# An antibody Fv against a tsetse fly chromo domain protein

## The starting complex

The target is a chromo domain-containing protein from Glossina morsitans morsitans, and the sequence used may be only one domain of it. The binder is an antibody Fv. All structures and effects on binding described here are computed predictions, not laboratory measurements.

Target sequence: MDNKGGDEKDNKKSMGFDRGLEPSKILGAADFSGELMFIIKWKGCDEVDLVPAKEANIKCPQLVIQFYEKRLICHAPDDDKNTDGNENSAN

Starting design: VH: EVQLQQSGPELVKPGASVKISCKASGYSLTGFNINWVKQSHGKNLEWIGLISLDTGYTRYNQKFKGKATLTVDKSSRTAYMELLSLTSEDSAVYYCARSLPSQPMFDVWGAGTTVTVSS VL: DIQMTQTTSSLSASLGDRVTISCRASQDIELELHWYQQKPDGTVNLLIFYASLLSSGVPSRFSGSGSGTDYSLTISNLEQEDIATYFCQQTYSKPVTFGGGTKLEIK

The predicted pose of the binder on its target:
Amino acid sequence: MDNKGGDEKDNKKSMGFDRGLEPSKILGAADFSGELMFIIKWKGCDEVDLVPAKEANIKCPQLVIQFYEKRLICHAPDDDKNTDGNENSAN
Amino acid sequence: EVQLQQSGPELVKPGASVKISCKASGYSLTGFNINWVKQSHGKNLEWIGLISLDTGYTRYNQKFKGKATLTVDKSSRTAYMELLSLTSEDSAVYYCARSLPSQPMFDVWGAGTTVTVSS
Amino acid sequence: DIQMTQTTSSLSASLGDRVTISCRASQDIELELHWYQQKPDGTVNLLIFYASLLSSGVPSRFSGSGSGTDYSLTISNLEQEDIATYFCQQTYSKPVTFGGGTKLEIK
């Protein structure tokens, strides 16, 4: 009754860190059913995955730190929520 | 779950102003922005701007500066958009939609408010 | 401003078909591409975000792909409820911009 999710089927693409690829960038964060998830882009692959923050915090902590740093507002007026922390970098 | 409730349709004369509302209800883990989108004749969607429901911070599409003014009543969690000096080109359906600081896509939309400018 | 182009404005298909809707950006938008469904009654729902991630509650027959400037939305096993207009959106730079929409009809 378990294993219905196609965990190891070849047509079920490896996802997240199971791809065996190095993460290149965290594009954003999402609340997915009450769990914080990061949207991660991989080196050598044009696909993205939702990865639990608990896993990303362990497996790519420098990217997580960089993600949060870009969203911290230092000496900014009313952008302290860091909603526009992607100033012109994402352009 | 957040829901956005927009005010009813408006029939207005050229040269007048109109103010439409978007009330947020339901639980949100974080603060969020209300975006306003114009849809003309069931065609293209144009982003007008956003306002933070938590701080009142605004950002406008340059095309709509001077046409649209965004405000918020934080206590009622209601965003407003006022359209000034209306012409027939302002006749459209106007949507409000939520985005989060960490999620730039619009994950919750209001039902739309039809504004009809008739001579 | 980044221009988003959906060259197909209208598409007709049969139930059970597989359809693909294209969206092109005037510059690299680094996967910040989202898809929305607008039902005939005007209701708008997020389908896909960041090119390929399904929004909560969206059936798995919807999928998205692409990178750089070229993106697509695929609907497999087309159903009656899929009658709608589909819009792409970039959020890479402000102002955020939308494609012109692709209206899907079932014949």

Binder residues carry the prefix H: or L: for the heavy or light chain, and target residues have none. Numbering is sequential along each chain and follows no antibody scheme.

The starting Fv sits mainly on the target's β-strands. In CDR-H3, H:S102 hydrogen-bonds to the backbone of A29, and H:Q103 rests on A29 and A30. L:F49, L:Y50 and L:L53 cover a hydrophobic patch around L27, I39, V48 and L50. In CDR-L1, L:E30 forms a salt bridge with K25, and L:L31 lies against K41. Further out, L:S67 hydrogen-bonds to D46 and H:Y57 touches D79.

Each mutant is compared with its parent, the best design up to that point.

## CDR-H3 and CDR-L2

The first mutant combines H:S102→L, H:Q103→R and L:Y50→D, and is predicted to weaken binding. It cannot be placed on the target with confidence. In the parent, the serine and glutamine lie along A29 and A30, while the tyrosine covers L27 and I39 and hydrogen-bonds to the L27 backbone. Putting charges against these nonpolar residues is a plausible cost, though the mutations are not separated.

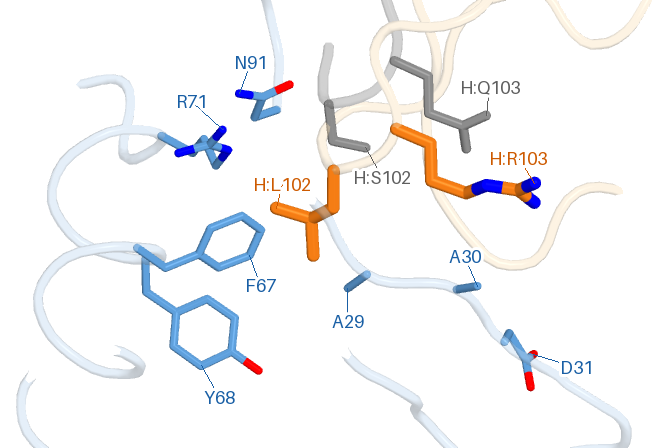
H:S102→L and H:Q103→R near A29, A30 and F67, with old side chains in gray, new ones in orange and target residues in blue. Dashes in these pictures mark polar contacts in a single prediction; the discussion ignores those that don't recur across predictions.

L:Y50→R with L:L53→K ranks lower than the parent and yields no reliable pose. The original leucine contacts I39, V48, D49 and L50, next to the surface under the tyrosine. Lysine and arginine are costly to remove from water, which probably makes them a poor cover for this largely hydrophobic patch.

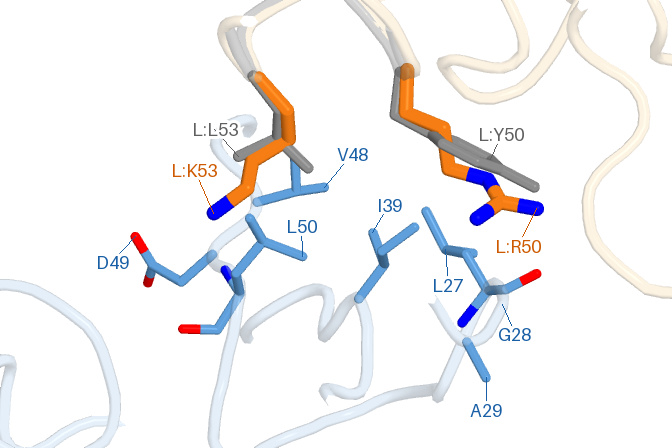
L:Y50→R and L:L53→K, laid onto the parent's pose, beside L27, I39, V48 and L50.

## Around the light-chain loops

L:S93→G leaves predicted affinity about the same. The pose shifts, but neither residue at this CDR-L3 position keeps a steady contact with the target, and the parent is retained.

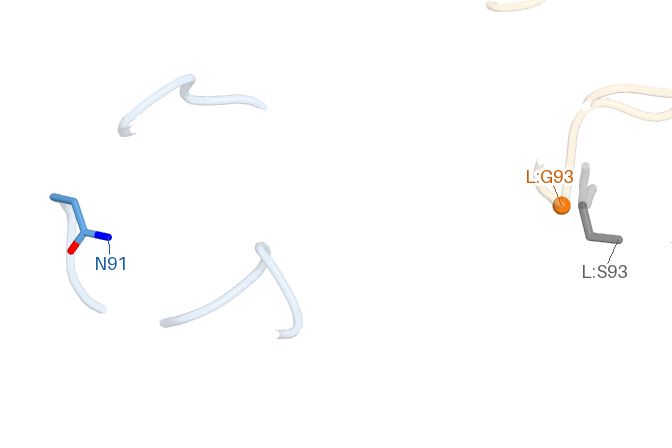
L:S93→G, shown with target residue N91.

Together, L:L53→F, L:Y92→F and L:S93→A are predicted to destabilize the complex, whose arrangement becomes uncertain. Of the replaced residues, only L:L53 holds a steady contact in the parent. A rigid ring may fit less well than leucine among I39, V48 and L50, but the CDR-L3 mutations could also contribute.

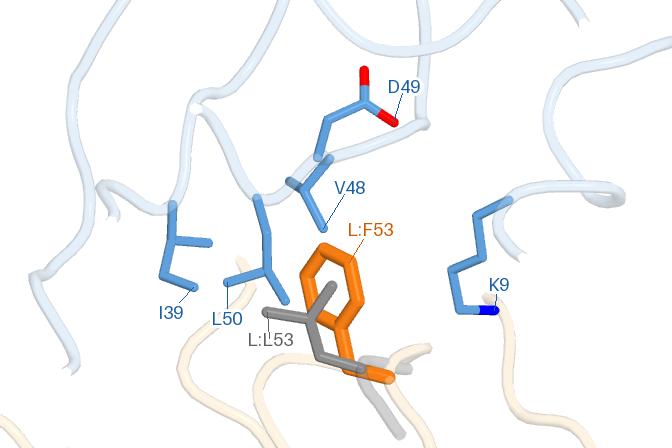
L:L53→F beside I39, V48, D49 and L50.

With L:D28→L, the ranking is essentially unchanged. Although the pose moves, neither aspartate nor leucine engages the target steadily, so the added hydrophobic surface appears to have nothing to bury against. The mutation is not kept.

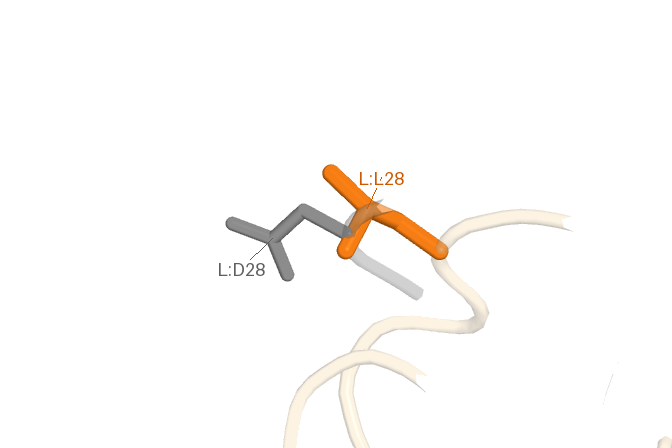
L:D28→L, with no target residue close enough to be drawn.

## CDR-L1 and the surface around K41

L:L31→F is predicted to strengthen binding. Where leucine touches only K41, phenylalanine reaches L27, K41, D46 and V48. The broad ring probably fills the space between the hydrophobic side chains and the aliphatic stem of the lysine. The pose also adjusts, and H:Q103 gains a hydrogen bond to the D31 backbone. This mutant becomes the parent.

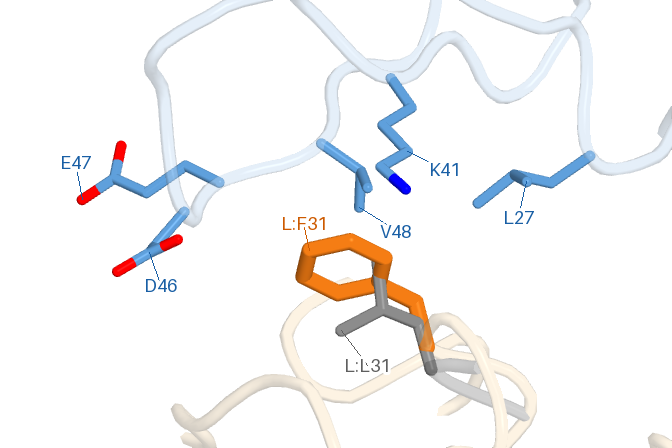
L:L31→F among L27, K41, D46 and V48.

Predicted affinity falls sharply for L:F31→E with L:Y92→F, and no dependable pose is found. Glutamate removes the ring from L27 and V48 and would bring a negative charge near D46 and E47. That is the likelier cause, since L:Y92 has no steady contact to lose.

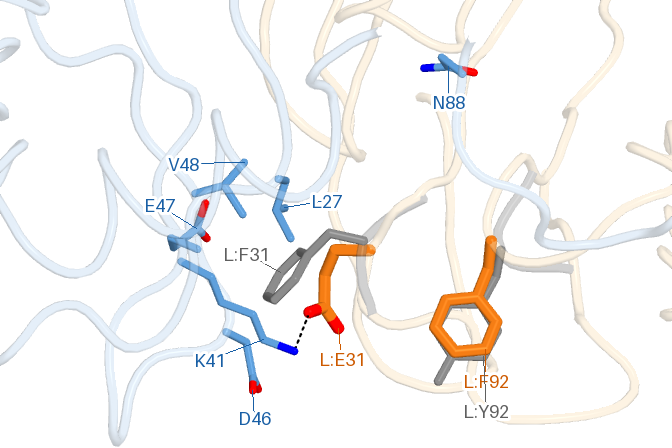
L:F31→E and L:Y92→F, shown with L27, K41, D46, E47 and V48.

H:L100→E with the reversion L:F31→L ranks lower, leaving the binding mode unresolved. The reversion gives up the ring that spans L27 to V48, undoing the earlier gain. H:L100 has no stable contact with the target, so any added effect of the glutamate is unexplained by the contacts.

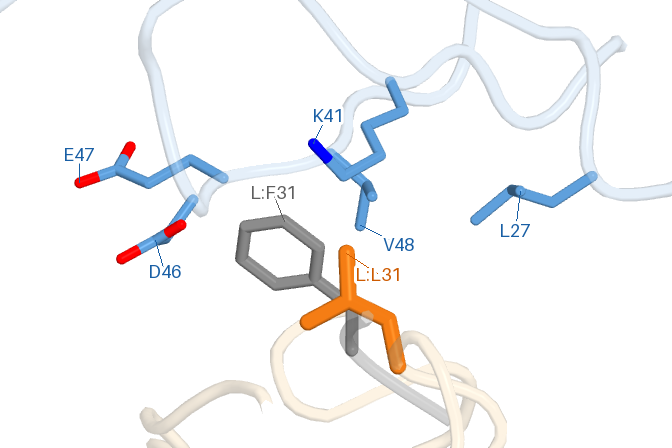
L:F31→L beside L27, K41, D46 and V48.

On its own, L:F31→S is predicted to weaken binding greatly, and the Fv no longer docks convincingly. This mutant isolates the position. Serine is small and polar, and presumably leaves bare the surface that phenylalanine covers on L27, K41 and V48.

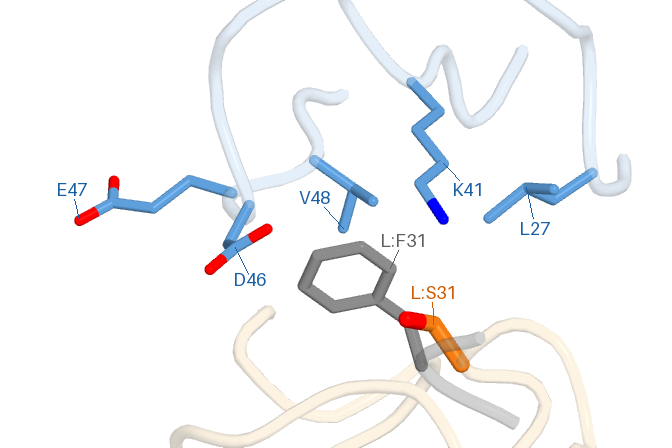
L:F31→S, shown with L27, K41, D46 and V48.

The combination of H:L100→N, H:P101→Y and L:F31→I ranks far lower, with no trustworthy placement. Isoleucine is hydrophobic but lacks the reach and flat face of the ring. Neither heavy-chain residue contacts the target steadily in the parent, although replacing a proline could reshape CDR-H3, so the loss cannot be assigned to one mutation.

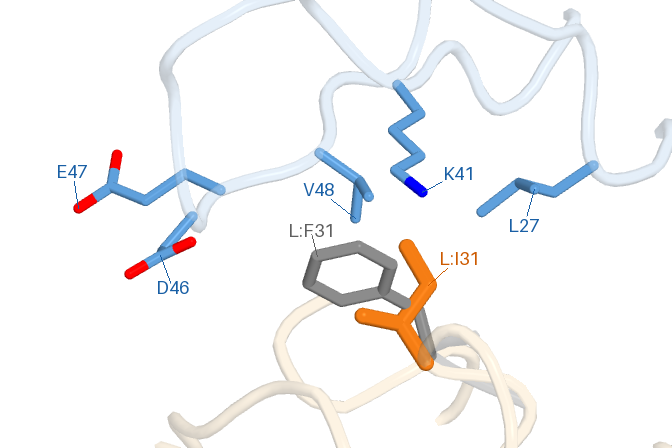
L:F31→I, laid onto the parent's pose, near L27, K41 and V48.

## CDR-H2, CDR-H3 and the contact with K25

H:Y57→I with L:E30→K is predicted to destabilize the complex severely, and its geometry is left in doubt. In the parent, the tyrosine now rests on K81, N82 and T83, and the glutamate pairs with K25. The charge reversal would turn that attraction into repulsion. It is a likely cause, though loss of the tyrosine contacts may add to it.

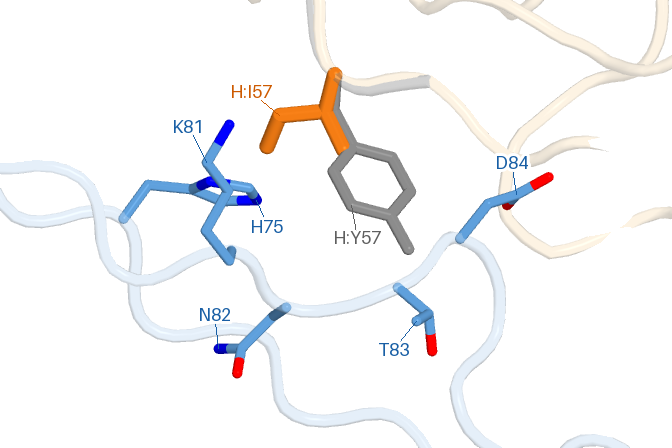
H:Y57→I, laid onto the parent's pose, beside K81, N82 and T83.

Predicted affinity rises with H:Y57→H, H:S102→T and H:Q103→L. In the shifted pose, threonine keeps the main-chain hydrogen bond to A29, makes a further bond to that residue's backbone, and presses against A29 and F67. Leucine gives up the glutamine's bond to D31 but lies against G28, A30 and F32. Histidine only grazes P77 and D78, in place of the tyrosine's contacts with K81 to T83.

Closer nonpolar packing by CDR-H3 is a reasonable explanation, although no mutation is tested alone. All three are carried forward.

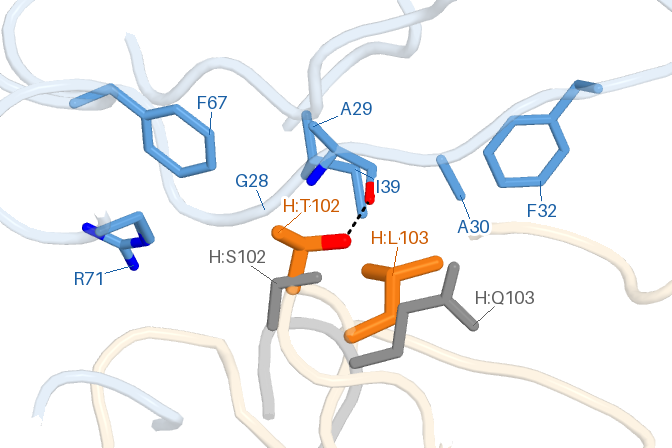
H:S102→T and H:Q103→L against G28, A29, A30, F32 and F67.

## The light chain across the target's strands

L:E32→Y with L:Y92→D ranks higher, and both mutations join the parent. Neither original residue has a steady contact. After a shift in pose, the new tyrosine leans on L27 and hydrogen-bonds to its backbone, while the aspartate merely brushes K81. The contacts point to the tyrosine as the likelier contributor, since its ring and hydroxyl suit a hydrophobic residue with an accessible main chain.

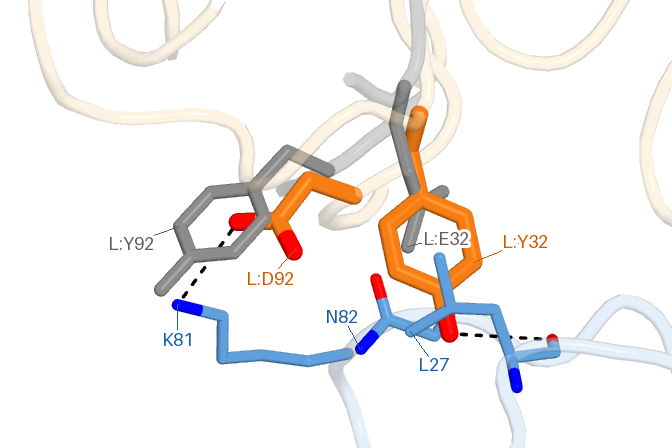
L:E32→Y and L:Y92→D, shown with L27, K81 and N82.

The framework mutation L:F49→Y has no clear effect on predicted binding. Phenylalanine is only just in contact with I39 in this parent, and tyrosine sits equally lightly on L50 once the pose moves. The hydroxyl finds no evident partner, and phenylalanine stays.

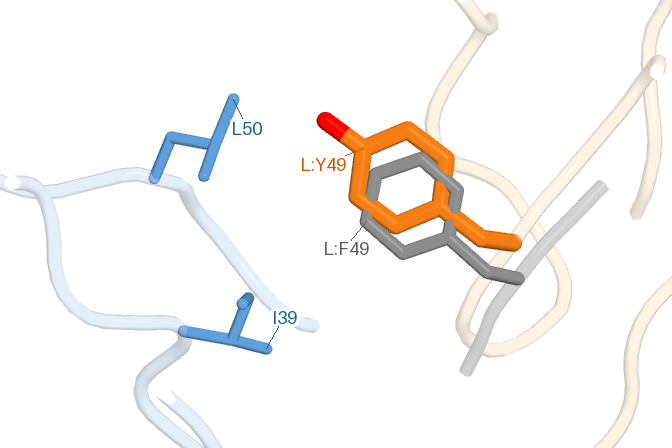
L:F49→Y near I39 and L50.

L:F31→V with L:D92→T is predicted to weaken binding. Valine barely reaches L27, D46 and V48 and loses K41, while threonine drops the faint contact with K81. As the pose shifts, L:Y32 loses its hydrogen bond to L27 and H:L29 comes off D31, although L:S67 regains a bond to D46. The result fits a need for a large ring at L:31, which may also help hold neighboring contacts in place.

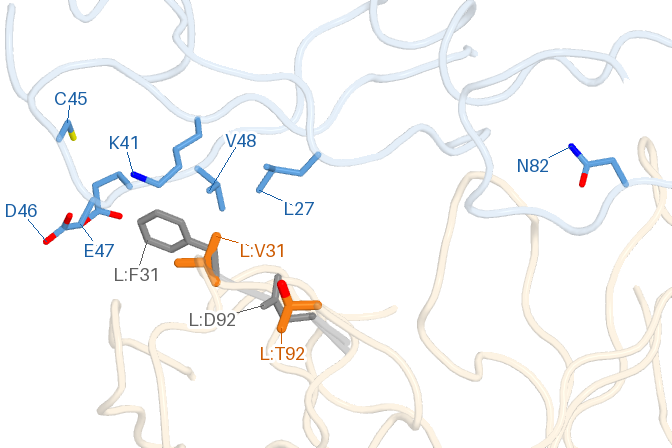
L:F31→V and L:D92→T, shown with L27, K41, D46, V48 and N82.

The pair L:E30→D and L:S52→N is predicted to stabilize the complex. Glutamate pairs with K25 alone, whereas the shorter aspartate forms salt bridges with both K25 and K41. Serine hardly meets V48, but asparagine hydrogen-bonds to its backbone and lies against E47. The pose adjusts, and L:S67 bonds to D46. Either mutation could account for the gain, and both are kept.

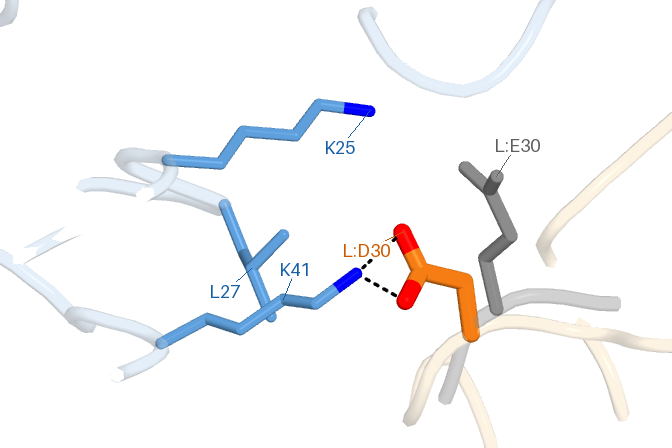
L:E30→D, shown with K25, L27 and K41.

For L:D30→N with L:F49→R, predicted affinity falls steeply. Asparagine still touches K41 and hydrogen-bonds to it, but the salt bridges disappear. Phenylalanine contacts F32 and I39 in the parent, whereas arginine only skims A30 and L50. In the altered pose, L:F31 also loses L27. The loss of charge pairing and of hydrophobic cover may both matter.

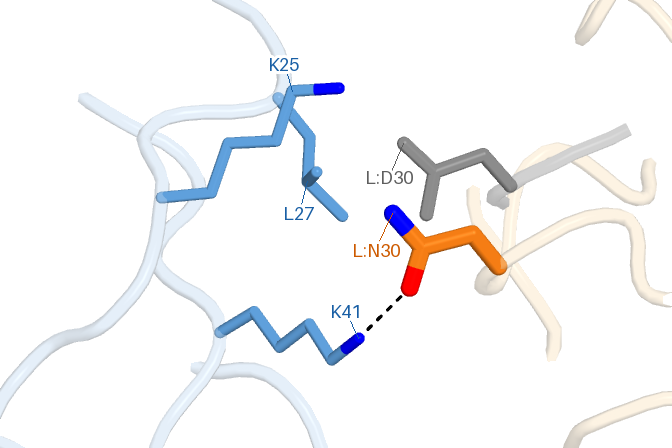
L:D30→N, shown with K25, L27 and K41.

## What the target wants from a binder

The best design is the mutant that adds L:E30→D and L:S52→N to the previously retained L:L31→F, H:Y57→H, H:S102→T, H:Q103→L, L:E32→Y and L:Y92→D. It ranks far higher than the start, and its interface is predicted with confidence.

Final design: VH: EVQLQQSGPELVKPGASVKISCKASGYSLTGFNINWVKQSHGKNLEWIGLISLDTGHTRYNQKFKGKATLTVDKSSRTAYMELLSLTSEDSAVYYCARSLPTLPMFDVWGAGTTVTVSS VL: DIQMTQTTSSLSASLGDRVTISCRASQDIDFYLHWYQQKPDGTVNLLIFYANLLSSGVPSRFSGSGSGTDYSLTISNLEQEDIATYFCQQTDSKPVTFGGGTKLEIK

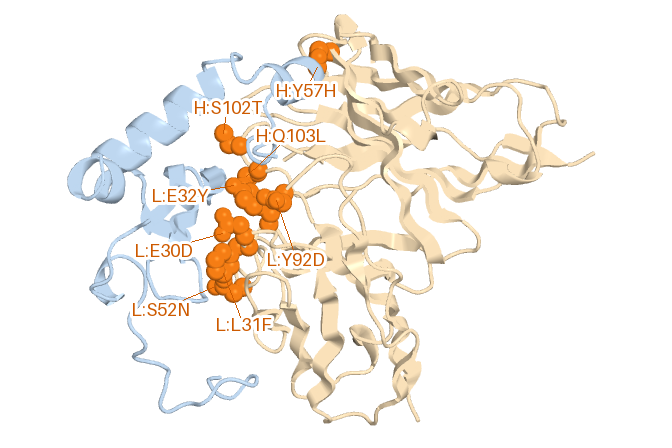
The whole final complex, with the target in pale blue, the binder in pale orange and side chains that differ from the start as orange spheres.

The predictions favor aromatic and aliphatic cover over the target's strands. The clearest preference is for phenylalanine at L:31, spanning L27, K41, D46 and V48. Tyrosines at L:32 and L:50 combine packing on L27 with hydrogen bonds to its backbone. Leucine at L:53 covers I39, V48 and L50, and either phenylalanine or tyrosine is accepted at L:49.

Around this core, the favored design places an acidic residue at L:30, where aspartate reaches both K25 and K41. Neutral polar residues at L:52 and L:67 bond to the V48 backbone and to D46. In CDR-H3, threonine at H:102 bonds to the A29 backbone and touches F67, with leucine at H:103 resting on A30. Most of these preferences are inferred from combined mutations and are less certain than that at L:31.

The predictions argue against smaller or polar residues at L:31, loss or reversal of the charge at L:30, and charged side chains at L:49, L:50 or L:53. The single mutations tried at L:28 and L:93, which lack steady contacts, bring no predicted benefit.